# Nanobody variants against a Piscirickettsiaceae zinc-dependent peptidase

The target was a zinc-dependent peptidase from Piscirickettsiaceae, or possibly one domain of it. Its binding site combined helical surfaces with loops, including the end of the chain.

Target sequence: MAWLQKVKRAYIRHGLQNYKIPAALWQEIESEMPLLARYTPHQKIQLRILASRILRKKRISAVKGFQVTDHMRIIIATQTAIMLFGLMDAEQDLSFDWVGNWHEIIVYPYAYRAHHNQVQPILGGLLGVETPTDVIEAGKTFYQGPVIINWNSDAPHPLRPQANQVLLHELAHKMDMLNGDINGYPPLHHNMNSKDWYEAFETAYNLLNRQISKRRKPAINPYAATNPAEFFAVCTEYFFEAPEHLNKVFPAVYRQLSLFYNQDFLRAV

Starting nanobody: QLQLVESGGGLVQAGGSMRLSCAASRNIIGYQMGWHRQAPGKQRELVAKIDGDETTYADSVKGRFTISRDNTKNTVYLQMNSLKVEDTAVYYCAAAAGINVFWYWGQGTQVTVSS

A model of the two together, with the target as the first chain:
């Protein structure tokens, strides 16, 4: 009798550890996540399945004293699924694909800066005060390391994810690193033209830098001008959050990202 | 790599009907499937697409063409009714793993509608 109860309890714990996104929580996520508004009902079913697989294969944890809720886990997994949606084949095996160079997401309640295997808090009013040297060192340190994100539940800006201010950005860096460097040139699909990618991104990067140097209104967040790797990561944020704007200001970049992510949000029949 | 092979094209009289088939080399459940066509001297255009049960049609073929899929056979169909001479084209089956970015293409099948 006691042995059967122990086996039954272990089976229940195993089922709870294998996250299946409950319908009620998914409906809440759908209502709260603007990124999902661009997907059809069928695509959302596929995204829910992919997010559930990400929850099983990736660890999501937080720094001491900060609690990661099931709601936060589902948002993080769903945004990861959105980015991977066109990059997975129909079999959807995450163990061998675009997320193979990391196994964990670590959540911080405010901005942190990684430097030589240390994490340092960044003053809230000084976001984006990073030097190229710190980025280069962090990039090399983080190739096989965790994805680090900041969770600011009070971030109201419609063009940034409310749940994870930097998740798309950091995942873009991880994809960029898959070729061995962090340089704004991720491994392109065999059907893509690397010259077209380079020309699109270099032209747009130079235009943004000219806008900033002439004190004109920048086409996108001027943090993108820090270096080509940051340009790629910021453009990835715009591609998913504000594709119409990215297409308006940098149409060649929008087209290359559409080919890379295998998603076109602006095409009509 | 997903491979697509079209069949069912040929010559048909105006007002007639024809069904095109597209055999996929593997499971298509996760794919957005579509039919495109290219008439002589024109650009290739989307005719119809299917994503799960959701279908979309070009205005020029609405009410005349029906796209469907059989996931157990990994096959997509285009039923073409009330054919017009303007429907004369090479018809291509295509697949997108994501959204509206069709990377996988068949070799095409000729459809000729005679008056």

The site centred on target residues Tyr39 to Gln46, Phe85 to Glu91 and Ser258 to Val269, which faced the nanobody's three binding loops (CDR1 to CDR3) and part of its framework. All structures were computed, so every effect on binding is a prediction rather than a measurement. Each candidate was made from, and compared with, the incumbent, the best design so far. Residues belong to the nanobody unless labelled as the target's, and numbering is sequential along each chain.

## Leu99 and Gly103

With leucine in place of Ile99 and glycine in place of Trp103, predicted affinity fell sharply. In CDR3, Ile99 had rested against target Tyr39, Gln43, Phe85 and Gln263, while Trp103 had met target Asn191, Met192 and Leu259 and hydrogen-bonded to target Asn262. The candidate could not be placed reliably, perhaps because both patches were disturbed, and the start remained the incumbent.

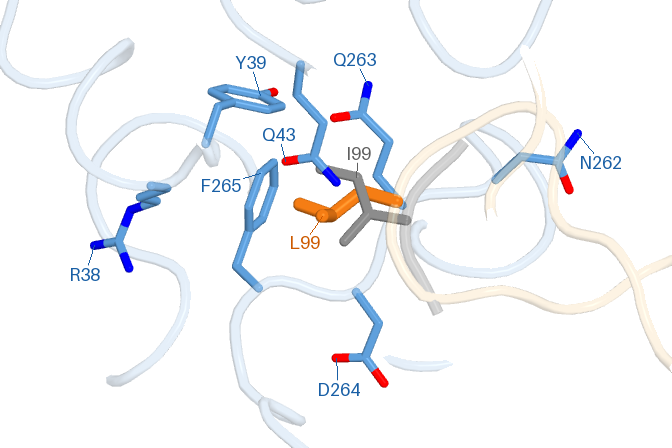
Leucine (orange) in place of Ile99 (gray), with target residues including Tyr39, Gln43 and Gln263 in blue. Dashes in these pictures mark polar contacts in a single prediction; the text goes by what most predictions agree on, which may be fewer bonds.

## Asp30 and Pro97

Aspartate in place of Gly30 and proline in place of Ala97 were predicted to boost binding. Gly30 in CDR1 had only grazed target Ala90, whereas Asp30 hydrogen-bonded to target Gln92 and, through its backbone, target Gln46. Pro97 made only light contact, like alanine, but may have stiffened CDR3.

Elsewhere, Ile29, Tyr31 and Asp51 gained hydrogen bonds to target His42, Ala90 and Thr40, respectively, while Glu54 and Trp103 lost theirs. Both changes were carried forward, although their effects could not be separated.

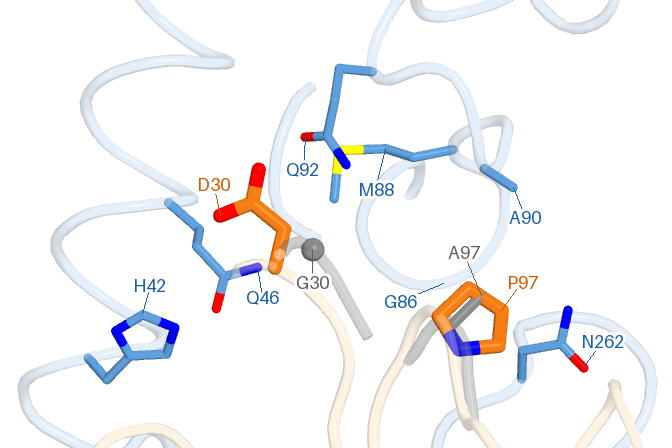
Aspartate in place of Gly30 and proline in place of Ala97, with target Gln46, Gln92 and Asn262.

## Ala26 and Val99

Alanine in place of Arg26, with valine in place of Ile99, ranked far worse than the new incumbent. Arg26 had lain against target Ala90, and Ile99 had reached the rings of target Tyr39, Phe85 and Phe265. No dependable complex emerged, but both shorter side chains plausibly offered less packing surface.

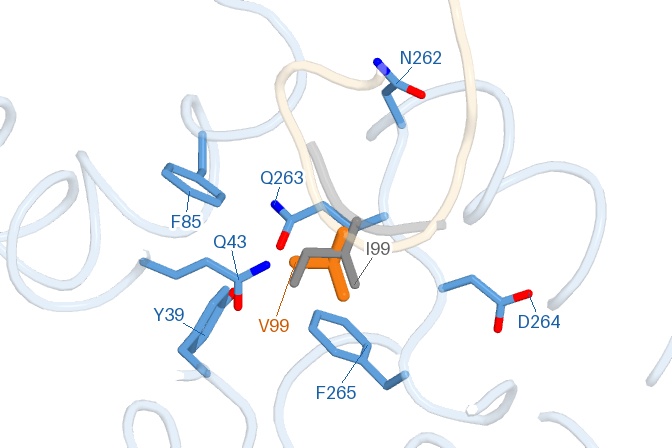
Valine in place of Ile99, with target Tyr39, Phe85 and Phe265.

## Thr31 and Thr101

Predicted affinity decreased greatly with threonine in place of both Tyr31 and Val101. Tyr31 had hydrogen-bonded to the backbone of target Ala90, and Val101 had sat against target Asn262 to Asp264. Threonine resembles valine in shape but carries a hydroxyl that may have been costly to bury. The new contacts were unresolved.

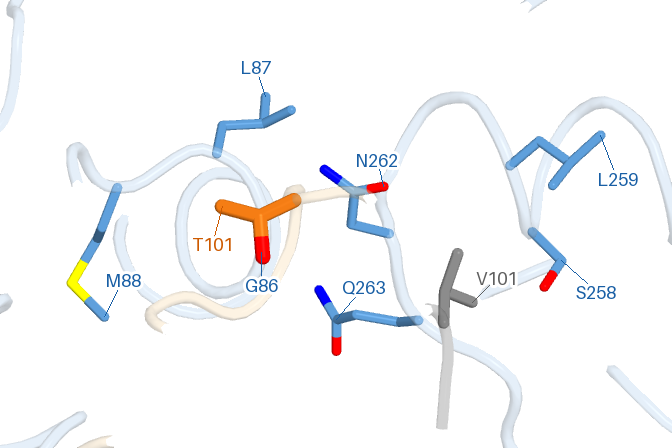
Threonine in place of Val101, overlaid on the incumbent's pose with target Asn262 and Gln263.

## Phe31 and His101

The candidate with phenylalanine in place of Tyr31 and histidine in place of Val101 was expected to be a much weaker binder. Its placement was uncertain. Phenylalanine lacked the hydroxyl for bonding to target Ala90, while histidine may have crowded target Asn262 and Gln263.

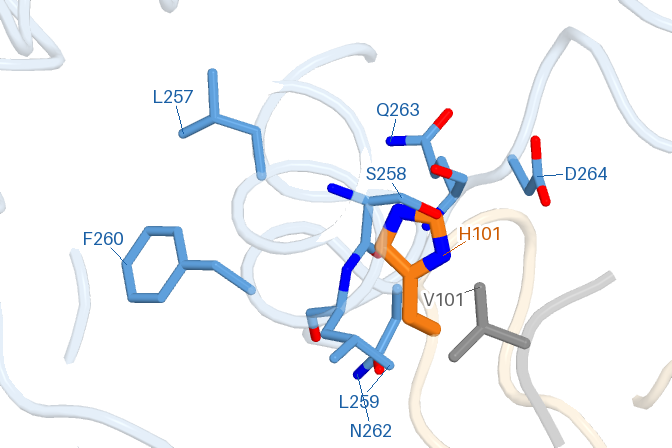
Histidine in place of Val101, overlaid on the incumbent's pose with target Leu259, Asn262 and Gln263.

## Ser31 and Gln49

Serine in place of Tyr31 and glutamine in place of Lys49 were predicted to diminish binding severely. Tyr31 had covered target Ala90, and Lys49 in CDR2 had touched target Val269. The shorter replacements may have reached neither, though no reliable arrangement was available to confirm this.

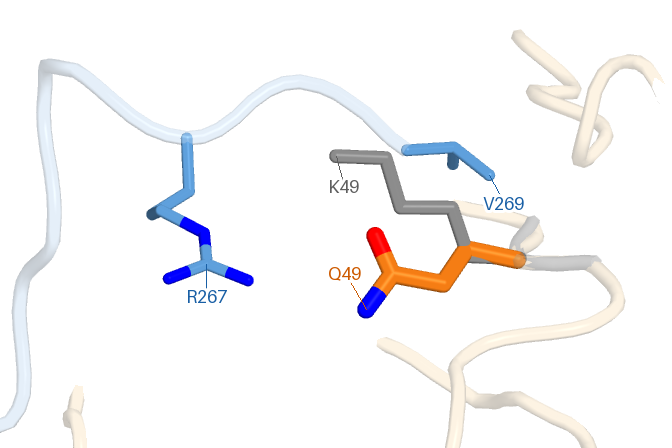
Glutamine in place of Lys49, overlaid on the incumbent's pose with target Arg267 and Val269.

## Asn51 and Leu98

With asparagine in place of Asp51 and leucine in place of Gly98, predicted affinity fell steeply. Asp51 had hydrogen-bonded to target Thr40 and Gln43, while Gly98 had skimmed target Phe85, Gly86 and Asn262. Weaker bonds from a neutral amide, or crowding by leucine, could explain why no convincing complex was modelled.

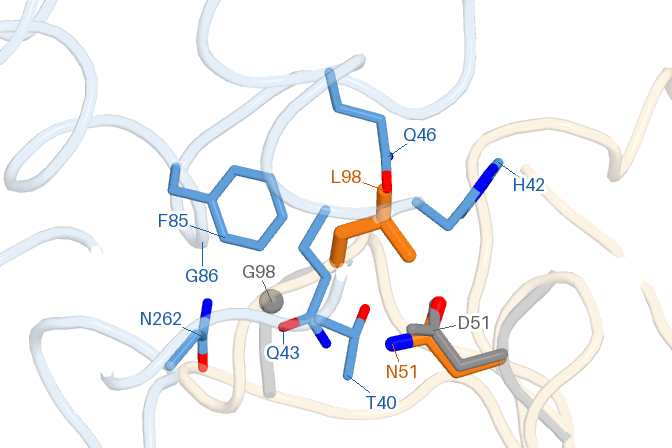
Asparagine in place of Asp51 and leucine in place of Gly98, overlaid on the incumbent's pose with target Thr40, Gln43 and Phe85.

## Val26 and Glu30

Valine in place of Arg26, with glutamate in place of Asp30, ranked far worse. The binding geometry was unresolved, but valine may have fallen short of target Ala90, and glutamate's extra carbon may have misaligned the hydrogen bond to target Gln92.

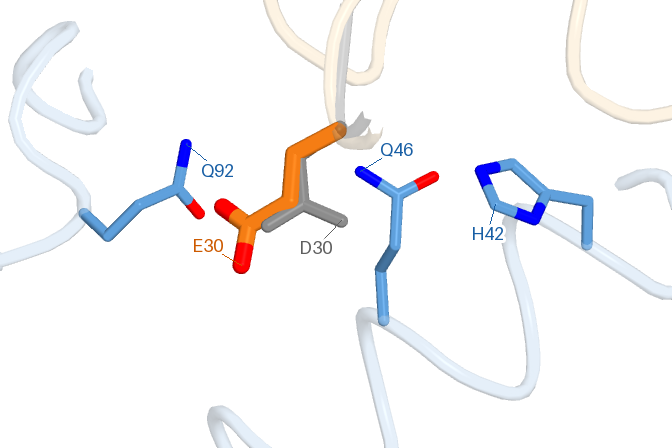
Glutamate in place of Asp30, overlaid on the incumbent's pose with target His42, Gln46 and Gln92.

## Leu30 and Trp100

Leucine in place of Asp30 and tryptophan in place of Asn100 greatly decreased predicted affinity. The original side chains had hydrogen-bonded to target Gln92 and to the backbone of target Asp264 and Arg267, respectively. Largely nonpolar replacements probably could not reproduce those bonds, and the model found no trustworthy fit.

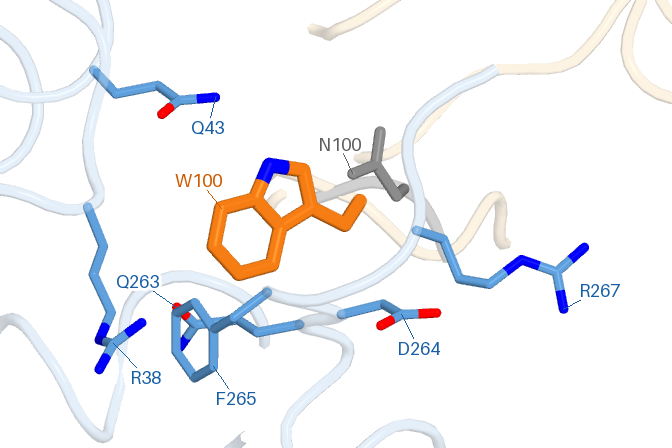
Tryptophan in place of Asn100, overlaid on the incumbent's pose with target Asp264 and Arg267.

## Trp57 and Gln103

Tryptophan in place of Tyr57 and glutamine in place of Trp103 left predicted affinity essentially unchanged. Tyr57 had scarcely reached target Val269, and Trp57 made no consistent contact. Gln103 exchanged packing against target His189 and Asn191 for packing and a hydrogen bond at target Asn262, while Asp51 and Glu54 lost some contact. Gains and losses may have cancelled, and the incumbent was kept.

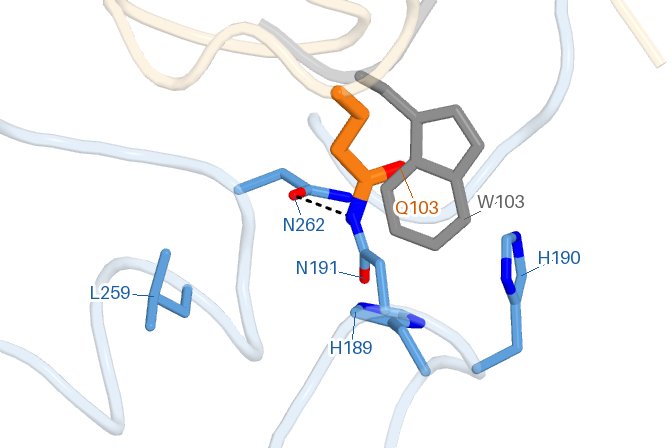
Glutamine in place of Trp103, with target His189, Asn191 and Asn262.

## Asn30 and Asn103

Predicted affinity rose with asparagine in place of both Asp30 and Trp103. Asn30 gave up the hydrogen bond to target Gln92 but kept its backbone bond to target Gln46 and now also leaned against that residue. Asn103 traded tryptophan's contacts with target His189 and Asn191 for a hydrogen bond to target Asn262.

Small amides appeared to suit these polar neighbours, although Gln103 had bonded to the same residue without a net gain. Both changes entered the incumbent, with neither credited alone.

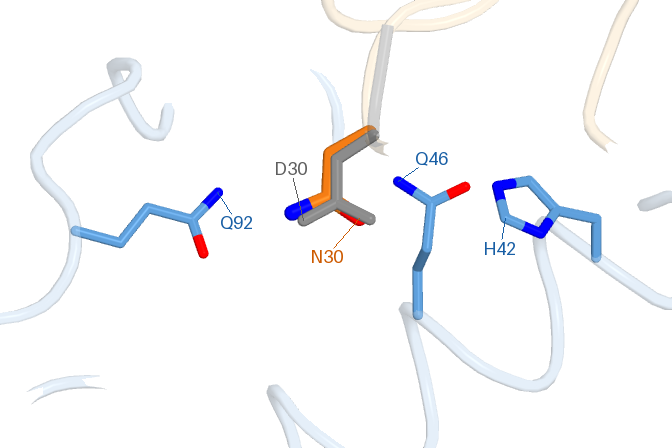
Asparagine in place of Asp30, with target His42, Gln46 and Gln92.

## Trp49 and Arg100

Tryptophan in place of Lys49 and arginine in place of Asn100 ranked far worse than the updated incumbent. Both original residues had hydrogen-bonded to the target's backbone, Lys49 at target Ala268 and Asn100 at target Asp264 and Arg267. The larger replacements may not have fitted along this segment, and their positions remained uncertain.

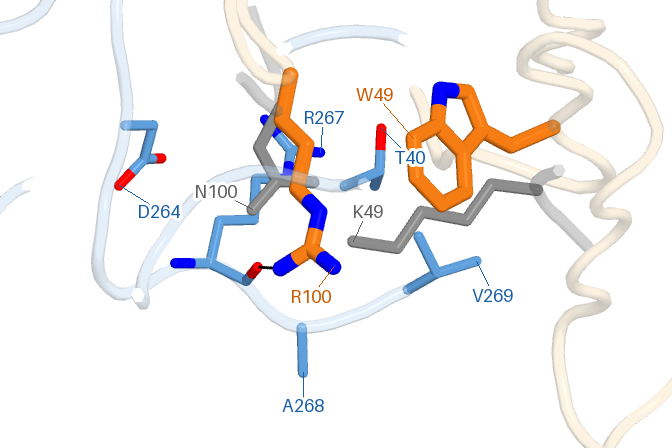
Tryptophan in place of Lys49 and arginine in place of Asn100, with target Asp264, Arg267 and Ala268.

## Lys31 and Arg51

Lysine in place of Tyr31 and arginine in place of Asp51 were expected to give a much weaker binder. Tyr31 by then only brushed target Ala90, whereas Asp51 bonded to target Thr40 and Gln43 and touched target His42. No clear binding mode emerged, possibly because a long, positive hydrogen-bond donor had replaced a short, negative acceptor.

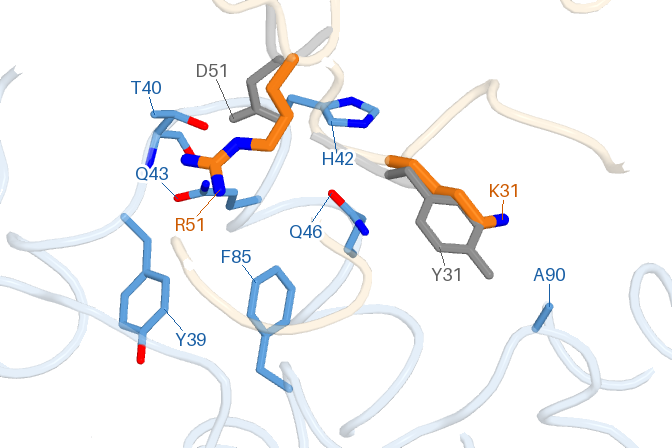
Lysine in place of Tyr31 and arginine in place of Asp51, overlaid on the incumbent's pose with target Thr40, Gln43 and Ala90.

## Leu51 and Asn99

With leucine in place of Asp51 and asparagine in place of Ile99, predicted affinity decreased sharply. The candidate lacked a reliable orientation, and its chemistry suggested two mismatches. Leucine's side chain could not hydrogen-bond to target Thr40 and Gln43, while polar asparagine was poorly suited to the target's aromatic rings.

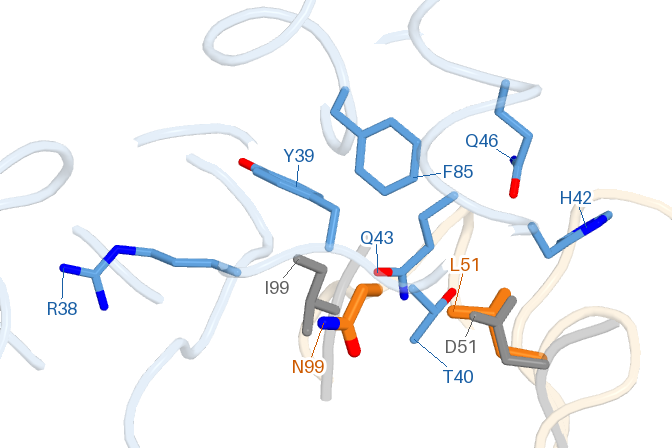
Leucine in place of Asp51 and asparagine in place of Ile99, overlaid on the incumbent's pose with target Tyr39, Thr40 and Gln43.

## Tyr52 and Tyr99

Tyrosine in place of both Gly52 and Ile99 was predicted to diminish binding greatly. Tyr52 made fuller contact with target His42 than glycine had. Tyr99 kept the backbone bonds to target Asn262 and Asp264 and added a hydrogen bond to the backbone of target Arg38. However, it lost contact with target Phe85, and Asn100 lost its bond to target Asp264, suggesting that added bulk had unsettled CDR3.

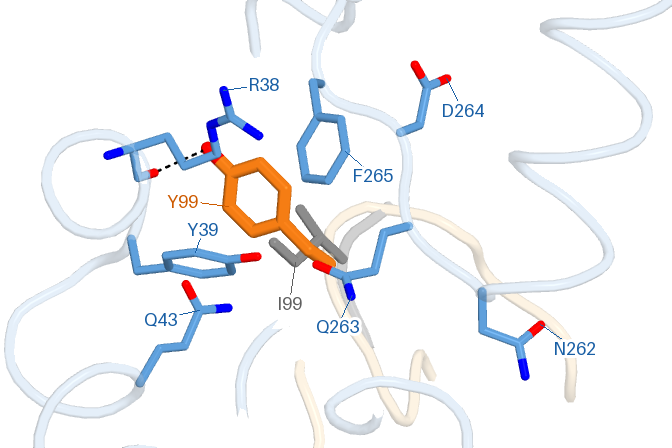
Tyrosine in place of Ile99, with target Arg38, Tyr39 and Asp264.

## Leu99 and Asp103

Leucine in place of Ile99, with aspartate in place of Asn103, ranked far worse. Leu99 preserved the backbone bonds but no longer rested against target Gln43 or Phe85, and Asp51 lost its bond to target Gln43. Asp103 retained the bond to target Asn262. The contacts pointed to leucine's different branching, although the added charge may also have mattered.

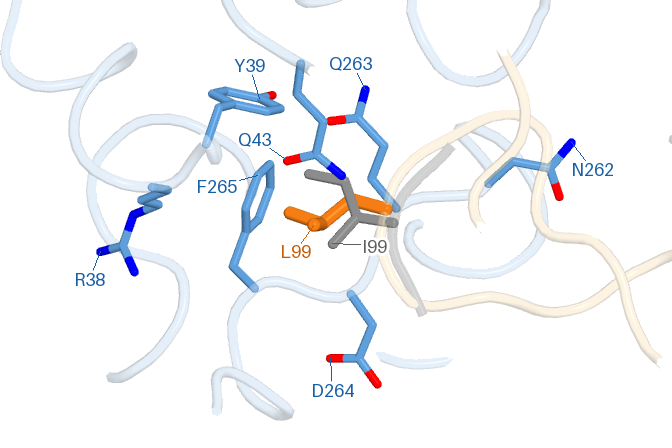
Leucine in place of Ile99, with target Tyr39, Gln43 and Phe265.

## The final design and the target's preferences

The best design carried asparagine in place of Gly30, proline in place of Ala97 and asparagine in place of Trp103. It ranked far better than the start, and its interface was predicted with moderate confidence.

Final nanobody: QLQLVESGGGLVQAGGSMRLSCAASRNIINYQMGWHRQAPGKQRELVAKIDGDETTYADSVKGRFTISRDNTKNTVYLQMNSLKVEDTAVYYCAAAPGINVFNYWGQGTQVTVSS

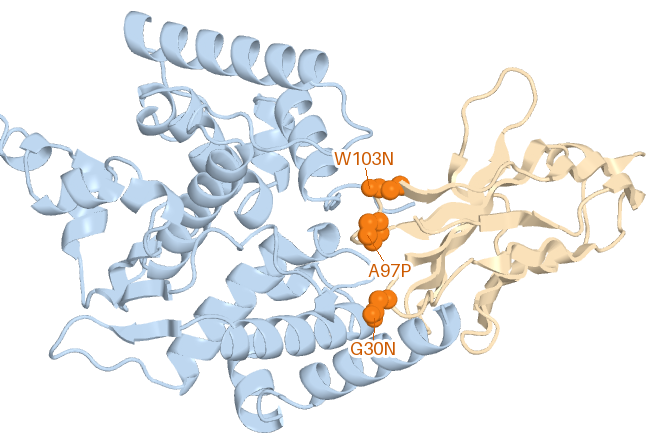
The final complex, with the target pale blue, the nanobody pale orange and side chains differing from the start as orange spheres.

Because changes came in pairs, preferences at single positions remained inferences. The predictions favored isoleucine at position 99, nestled among target Tyr39, Phe85 and Phe265 with its backbone bonded to target Asn262 and Asp264. Around it they favored compact CDR3 residues (Pro97, Gly98 and Val101) and short polar side chains: Asp51 for target Thr40 and Gln43, Asn100 for the target's backbone, Asn30 beside target Gln46 and Asn103 for target Asn262.

The predictions disfavored pairs that reshaped Ile99, removed the carboxylate of Asp51, enlarged Gly98 or Asn100, or replaced Arg26, Tyr31, Lys49 or Val101. Overall, they favored a closely fitted hydrophobic centre bordered by small hydrogen-bonding groups, without added bulk.